# Fitting an antibody to the RGS domain of RGS14

This site on the RGS domain of mouse Regulator of G-protein signaling 14 poses a mixed chemical problem. Its helices and loops place exposed hydrophobic side chains among acidic and basic ones, so a binder must cover greasy surface without stranding charges away from water. All structures and binding effects here are computed, not measured, and may be mistaken.

Target sequence: SFERLLQDPRGLAYFTEFLKKEFSAENVTFWKACERFQQIPASDTKQLAQEAHNIYHEFLSSQALSPVNIDRQAWLSEEVLAQPRPDMFRAQQLQIFNLMKFDSYARFVKSPLYQECL

Starting antibody Fv: VH: QVQLQQSGPRLVRPSQTLSLTCAISGDSVSSSSSMWSWIRQSPSRGLEWLGRTFYLPIWFDDYAVSVKSRITVNPDTSRNQFTLQLNSVTPEDTALYYCARARLGDNGAYFYFDYWGQGTLVTVSS VL: QSALTQPASVSGSPGQSITISCTGTSSDIGGYDDVSWYQQHPDKAPKVLLYEVSKRPSGVSSRFSGSKSGNTASLTISGLQAEDQADYHCSSFDARERFVFGGGTKLTVL

The two are predicted to dock like this:
Amino acid sequence: SFERLLQDPRGLAYFTEFLKKEFSAENVTFWKACERFQQIPASDTKQLAQEAHNIYHEFLSSQALSPVNIDRQAWLSEEVLAQPRPDMFRAQQLQIFNLMKFDSYARFVKSPLYQECL
Amino acid sequence: QVQLQQSGPRLVRPSQTLSLTCAISGDSVSSSSSMWSWIRQSPSRGLEWLGRTFYLPIWFDDYAVSVKSRITVNPDTSRNQFTLQLNSVTPEDTALYYCARARLGDNGAYFYFDYWGQGTLVTVSS
Amino acid sequence: QSALTQPASVSGSPGQSITISCTGTSSDIGGYDDVSWYQQHPDKAPKVLLYEVSKRPSGVSSRFSGSKSGNTASLTISGLQAEDQADYHCSSFDARERFVFGGGTKLTVL
């Protein structure tokens, strides 16, 4: 399953290479960054603030370096950076997870790269 | 059975926006198993996929690189339809425009266009 | 210029077999099995004949078959019939453009 693929280091590496070939690796890179972000303790306010800023400006701002394709209703305003929480990107992460699961993953499981991964 | 009915103007002036509508019967624009696309056809370029929209319970869109800066495909759930807007048109956008459905498959089985609208010939000229 | 290259026209006689080629690159046909073929009669929308290189939807004659080798996909029509006279288009998923088509082939049945 796609869920198991993302939890398996080997599977995730192969899927990441597949997305690089499709020029869409920002999706899995964003997803991974959000996974690591959720591990930051709520009490570590300095790390939360720094990493929230990094994720927002890399992937989510209007001038993002690696913008991900998210729905207008899932846009985050810059104001959320003032009070970051470990779960602040969960909606955006779910949106990108679903995009990968129902689009890219469908092609990945039919690819030679998937066969090599098995 | 699924039917796609197109409507919209047939003549558009250069620099204006081309707008077309595709009304759906026999399926829902918000079906989680369907993708809704616009495809155009011209003698010089043949068939050309332009973009799509689909619902997974949030709306996504995806556009051909060649038109990405000028195109929007919008669903309208209340009227069960989707639209094409193509900005800043030139005579090179003159084509027969089709809307089409493709299935979004769990196993990757459906990346072909199984239902098409009747086609709308759009001329871009002064 | 279309993304995939097809011959402009082919012809054959009733009862014969013909093959239409569709050539792309490693970014499309060479890299994906999401290759489809469409038949288009005059003044009609395209109708799918094959998907995933060689699979036929329900209702499509077994006279239509498909294959792929490297960057080239092929549609073969056996036992040509008059109603096969039409335009034929190939398509493929593309790593960058998402969905690309060939320029089309006009089949004439003599």

H: and L: mark the antibody's heavy and light chains, and unprefixed residues belong to the target. Numbering is sequential along each chain. Every design modifies the running best, initially the starting Fv.

## The basic edge and the hydrophobic patch

L:Asp34 forms a salt bridge with Lys110. What's the verdict on threonine in place of L:Asp34?

Result: Neutral, with predicted binding about unchanged, and the mutation is not kept. The bridge disappears, but H:Tyr110 gains contacts with Arg107 and Lys110, which may compensate.

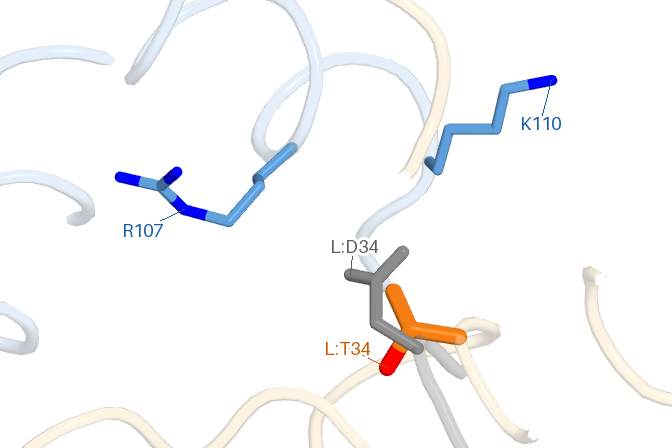
Threonine in place of L:Asp34, with the old side chain gray, the new one orange, and target residues Arg107 and Lys110 blue. Only one of the repeated predictions is pictured each time, with dashes for its possible hydrogen bonds; a bond that most other predictions lack is treated as absent in the text.

H:Phe60, in CDR-H2, rests against Gln95 and Leu99. Does methionine in its place make a better or a worse binder?

Result: A worse binder, by prediction. No reliable pose emerges, but a flexible chain may be a poor substitute for a flat ring.

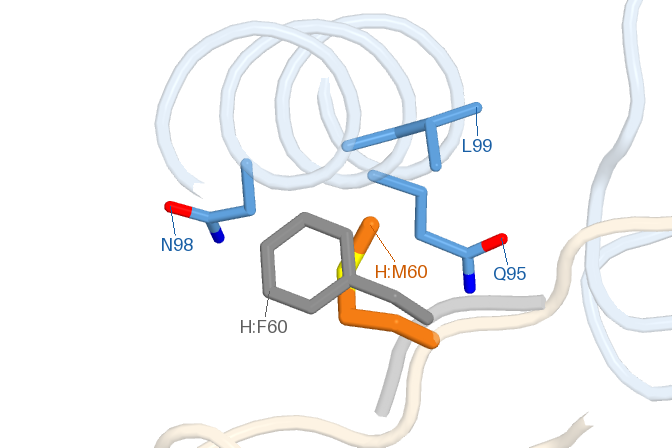
Methionine in place of H:Phe60 near Gln95, Asn98 and Leu99, with the old binder overlaid on the new pose.

H:Leu56 touches Phe102, H:Phe60 covers Gln95 and Leu99, and L:Arg98 lies near the similarly charged Arg107. Weaker or stronger: the binder with asparagine, isoleucine and leucine in their respective places?

Result: Much weaker in the prediction, with no dependable pose. Lost hydrophobic packing is plausible, though no single mutation can be blamed.

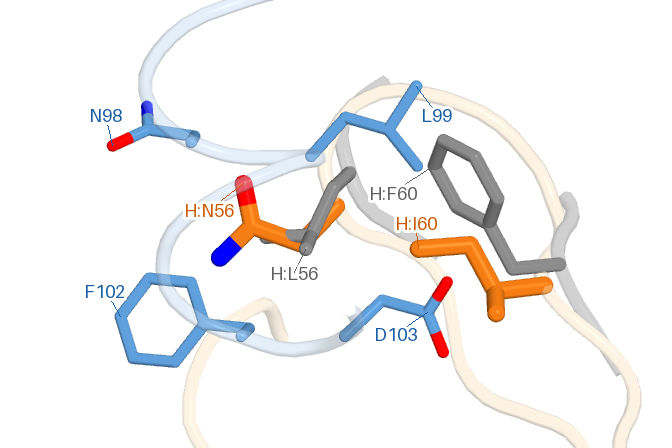
Isoleucine in place of H:Phe60 and asparagine in place of H:Leu56 near Leu99 and Phe102, with the old binder overlaid on the new pose.

Does leucine in place of L:Arg98 alone, beside Arg107, improve recognition of the target?

Result: No, predicted recognition probably worsens. The like-charge pairing goes, but leucine finds no stable partner, perhaps because these surroundings are polar.

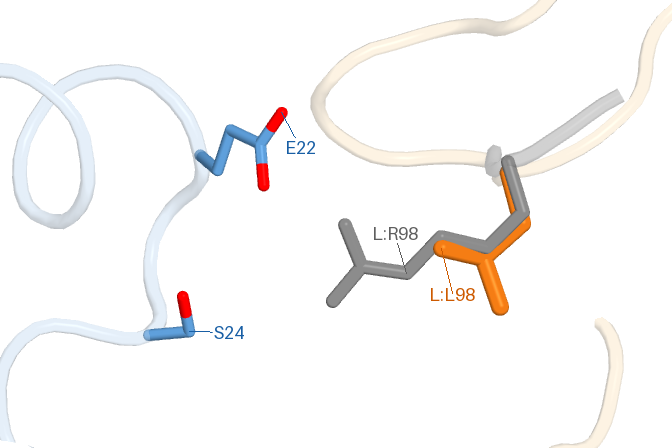
Leucine in place of L:Arg98, with Glu22 and Ser24.

## The heavy-chain loops and CDR-L3

H:Leu104, in CDR-H3, grazes Phe102. What's the verdict on tyrosine in its place?

Result: Unfavourable, with far weaker binding expected. The pose is uncertain, and the rigid ring may be too bulky here.

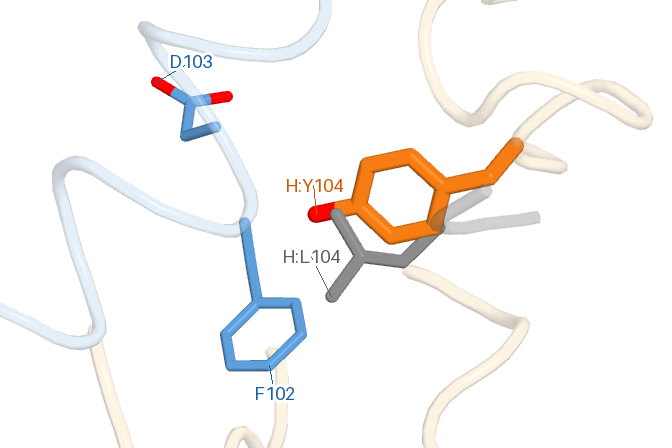
Tyrosine in place of H:Leu104, with Phe102 and Asp103.

H:Ile58 lies against Asp71 and Gln95, H:Asn107 brushes Lys110, and H:Gly108 skims Ala106 and Lys110. Do serine, aspartate and tryptophan in their respective places make a better or a worse binder?

Result: A far better binder, as modelled, and the new running best. H:Ser58 keeps both neighbours, H:Trp59 gains a backbone hydrogen bond to Asp71, and H:Trp108 meets Phe102, while H:Asp107 has no lasting contact. Small, polar serine may let CDR-H2 settle against Asp71, but this design cannot separate the three effects.

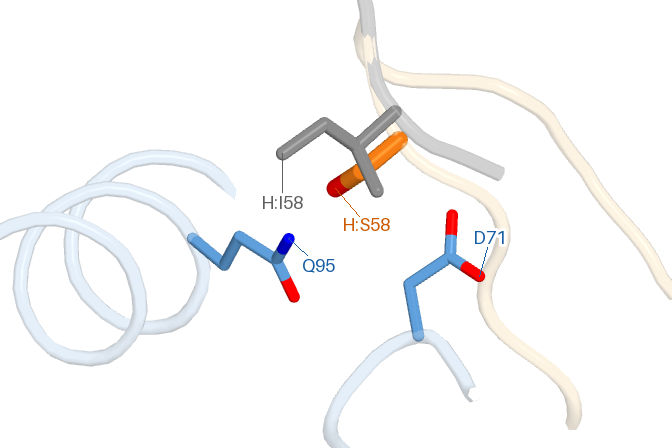
Serine in place of H:Ile58, with Asp71 and Gln95.

H:Ser32 has no regular target partner, H:Ser58 touches Asp71 and Gln95, and L:Phe93 leans on Arg107. Weaker or stronger: the binder with threonine, isoleucine and tyrosine in their respective places?

Result: Much weaker, by prediction. L:Tyr93 adds a hydrogen bond to Arg107, but H:Ile58 loses Asp71, the H:Trp59 backbone bond disappears, and H:Phe54 leaves Leu99. Disruption of CDR-H2 may outweigh the gain.

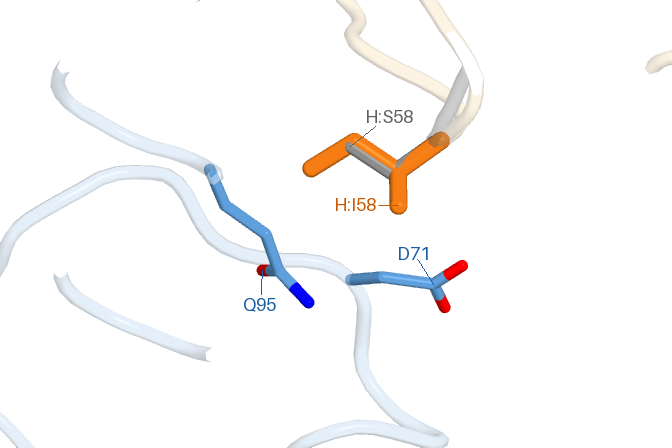
Isoleucine in place of H:Ser58, with Asp71 and Gln95.

L:Ala95, in CDR-L3, lightly contacts Lys21, Glu22 and Phe23. Does tyrosine in its place improve recognition?

Result: No, modelled recognition worsens sharply, and no trustworthy pose is found. There is probably too little room for a ring.

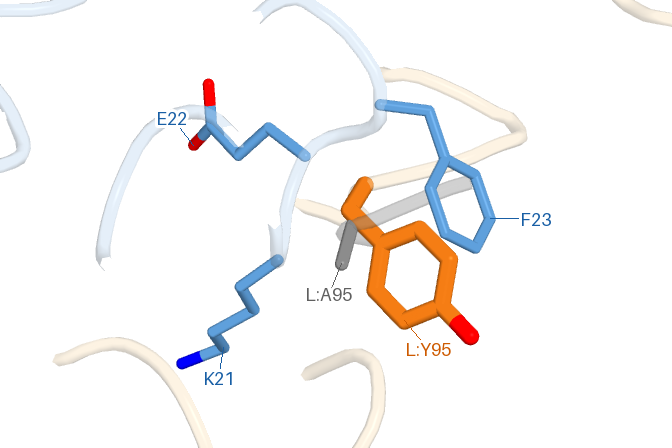
Tyrosine in place of L:Ala95, with Lys21, Glu22 and Phe23.

## Around Phe102 and Ala106

In the running best, H:Leu104 makes no consistent target contact. What's the verdict on glutamine in its place?

Result: Favourable: predicted binding improves, and this becomes the running best. Glutamine also lacks a steady partner, but H:Asp107 gains a salt bridge with Lys110, and H:Trp108 and H:Ala109 meet Ala106. A flexible polar residue may help indirectly by repositioning CDR-H3.

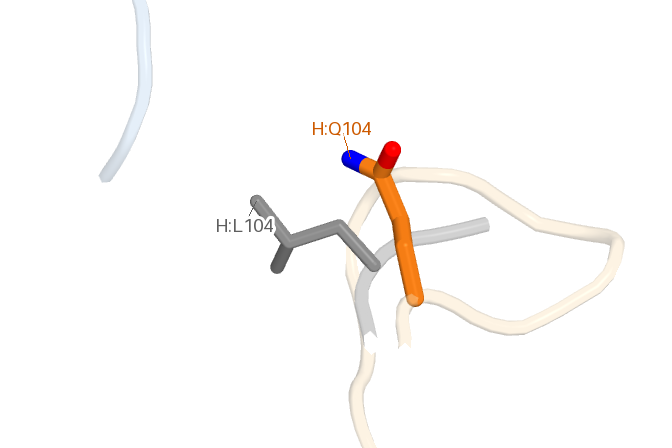
Glutamine in place of H:Leu104, with no target residue near enough to draw.

H:Ser32, in CDR-H1, still has no regular partner. Does threonine in its place, alone, make a better or a worse binder?

Result: Neither; computed binding stays comparable, and serine remains. Threonine only grazes Phe102, and nearby residues gain packing on that ring without evident benefit.

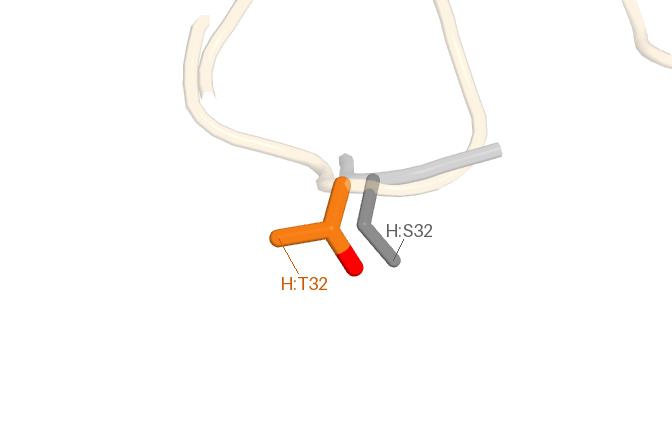
Threonine in place of H:Ser32, with no target residue near enough to draw.

H:Trp108 now rests on Ala106. Weaker or stronger: the binder with glycine in its place?

Result: Stronger, by prediction, so glycine returns in the new running best. It scarcely reaches Ala106, and the contacts do not explain the gain. Tryptophan may simply have been a passenger in the earlier triple mutation.

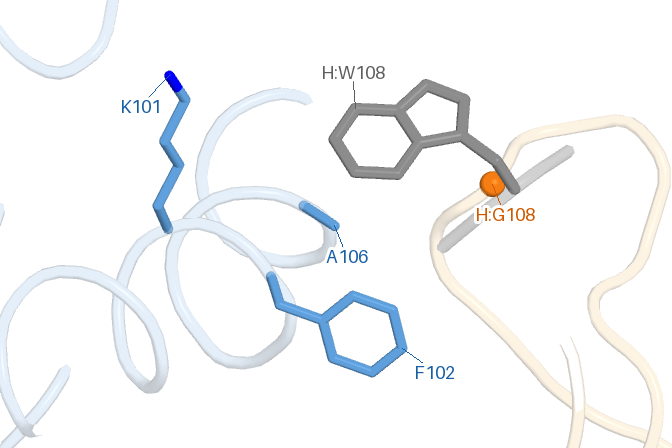
Glycine in place of H:Trp108, with Lys101, Phe102 and Ala106.

## The CDR-H2 face

H:Phe60 now touches Asn69, Gln95 and Leu99. Does tyrosine in its place improve recognition?

Result: No; predicted recognition is essentially unaffected, and phenylalanine stays. Tyrosine preserves the packing and hydrogen-bonds to the Gln95 backbone, while the H:Arg52 salt bridge to Asp103 and some Phe102 packing are lost. Either ring seems to suit this surface.

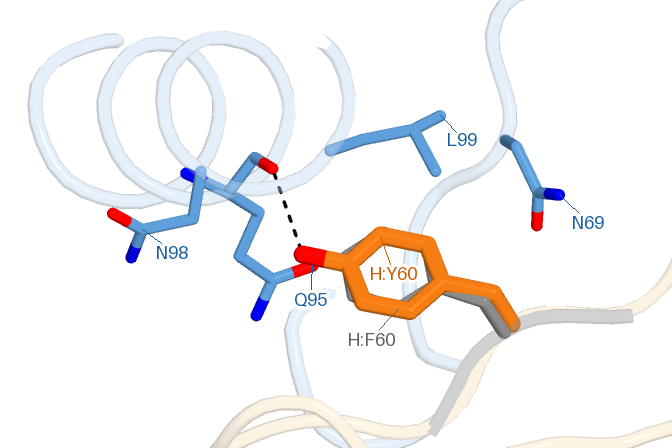
Tyrosine in place of H:Phe60, with Asn69, Gln95, Asn98 and Leu99.

H:Ser58 contacts Asp71 and Gln95, L:Phe93 contacts Arg107, and L:Arg96 contacts Phe23. What's the verdict on isoleucine, tyrosine and lysine in their respective places?

Result: Unfavourable, with far weaker computed binding. All three keep their partners and tyrosine hydrogen-bonds to Arg107, yet H:Trp59 again loses its backbone bond to Asp71, and H:Phe60 leaves Asn69. Isoleucine may unsettle this loop, although tyrosine also recurs and could share the blame.

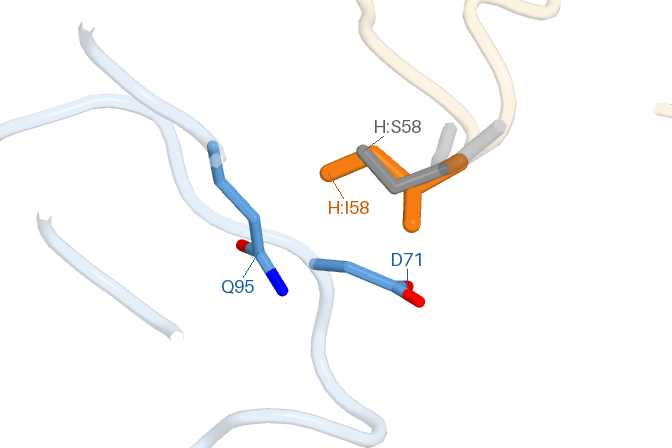
Isoleucine in place of H:Ser58, with Asp71 and Gln95.

H:Phe54 lies across Leu99 and Phe102. Does leucine in its place make a better or a worse binder?

Result: Neither; the prediction is comparable, and phenylalanine is retained. Leucine makes no persistent contact, but H:Leu56 picks up Leu99, possibly covering the loss.

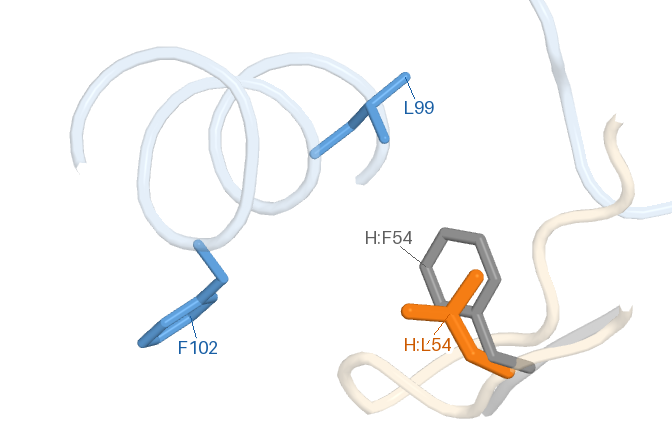
Leucine in place of H:Phe54, with Leu99 and Phe102.

H:Ser58 meets Asp71 and Gln95, H:Phe60 spans Asn69, Gln95 and Leu99, and L:Arg98 now hydrogen-bonds to the Glu22 backbone. Weaker or stronger: the binder with isoleucine in place of both heavy-chain residues and leucine in place of L:Arg98?

Result: Much weaker, as modelled. H:Ile58 keeps only Gln95, H:Ile60 keeps only Leu99, and the Glu22 bond vanishes, while H:Asp62 approaches the likewise negative Asp103. Several penalties probably add up.

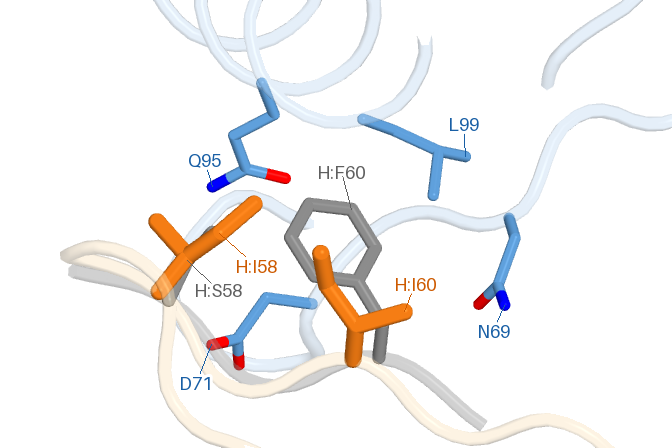
Isoleucine in place of both H:Phe60 and H:Ser58, with Asn69, Asp71, Gln95 and Leu99.

## Around Arg107 and Lys110

H:Trp59 makes its backbone bond to Asp71, H:Asp107 rests against Lys110, and H:Tyr110 lies on Arg107. Do histidine in place of H:Trp59 and glutamate in place of the other two improve recognition?

Result: No, predicted recognition worsens greatly. H:Glu110 and L:Glu52 form salt bridges with Lys110, but H:His59 merely brushes Asp71 and Arg72, and H:Glu107 hardly reaches Ala106. Exposed charge pairs may not repay the lost backbone bond and Arg107 packing.

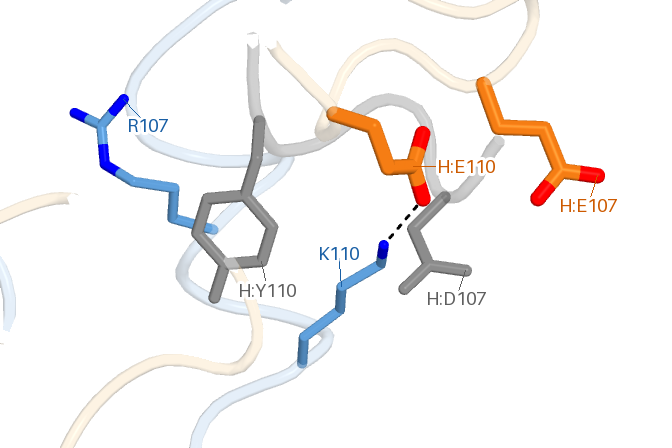
Glutamate in place of both H:Tyr110 and H:Asp107, with Arg107 and Lys110.

What's the verdict on glycine in place of H:Asp107, which sits against Lys110?

Result: Neutral. Expected binding is about the same, and aspartate stays. Glycine only skims Lys110, suggesting that this side chain contributes little.

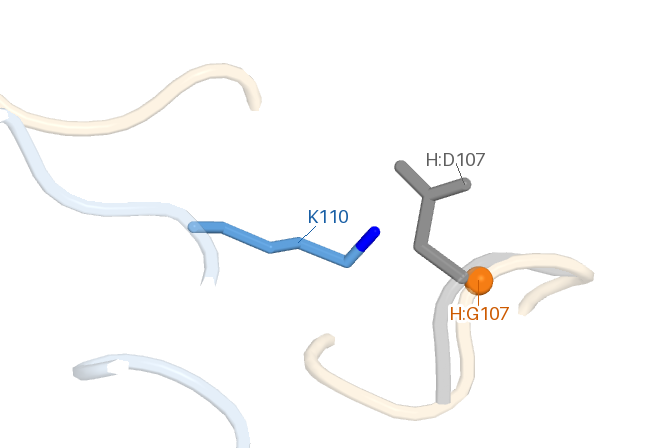
Glycine in place of H:Asp107, with Lys110.

## The whole interface

The best design overall carries serine in place of H:Ile58, glutamine in place of H:Leu104 and aspartate in place of H:Asn107. It is predicted to bind far better than the start, with a confidently modelled interface.

Its sequence: VH: QVQLQQSGPRLVRPSQTLSLTCAISGDSVSSSSSMWSWIRQSPSRGLEWLGRTFYLPSWFDDYAVSVKSRITVNPDTSRNQFTLQLNSVTPEDTALYYCARARQGDDGAYFYFDYWGQGTLVTVSS VL: QSALTQPASVSGSPGQSITISCTGTSSDIGGYDDVSWYQQHPDKAPKVLLYEVSKRPSGVSSRFSGSKSGNTASLTISGLQAEDQADYHCSSFDARERFVFGGGTKLTVL

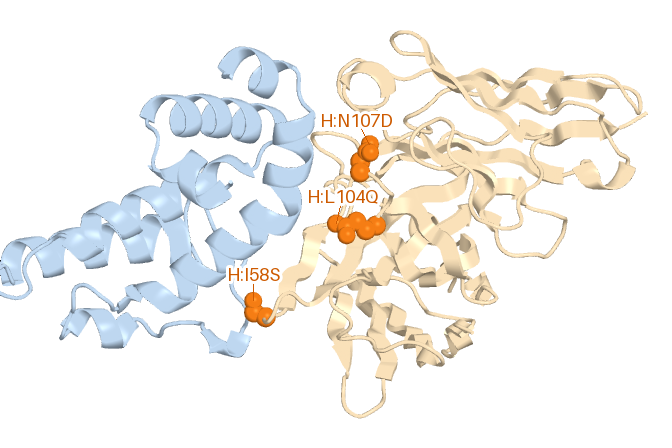
The final complex, with the target pale blue, the binder pale orange, and side chains that differ from the start as orange spheres.

The predictions favour hydrophobic cover for Leu99 and Phe102, supplied by H:Met35, H:Phe54, H:Leu56, H:Phe60 and H:Phe111. H:60 does best with an aromatic ring, whereas H:54 tolerates leucine. Alongside, they favour small, polar serine at H:58, with backbone bonds from H:Trp59 to Asp71 and H:Asp61 to Asn69, although that serine is never tested alone.

Around this core, H:Tyr110, L:Tyr32 and L:Phe93 lay rings against Arg107, L:Arg96 covers Phe23, and L:Tyr32 and L:Arg98 hydrogen-bond to Glu22. In CDR-H3, the predictions prefer glutamine at H:104 and glycine at H:108. Individual salt bridges to Asp103 or Lys110 appear dispensable.

The predictions argue against bulky rings at L:95, H:104 and H:108, nonaromatic residues at H:60, and probably isoleucine at H:58 or leucine at L:98. They give no support to trading packing and backbone bonds for extra charge pairs.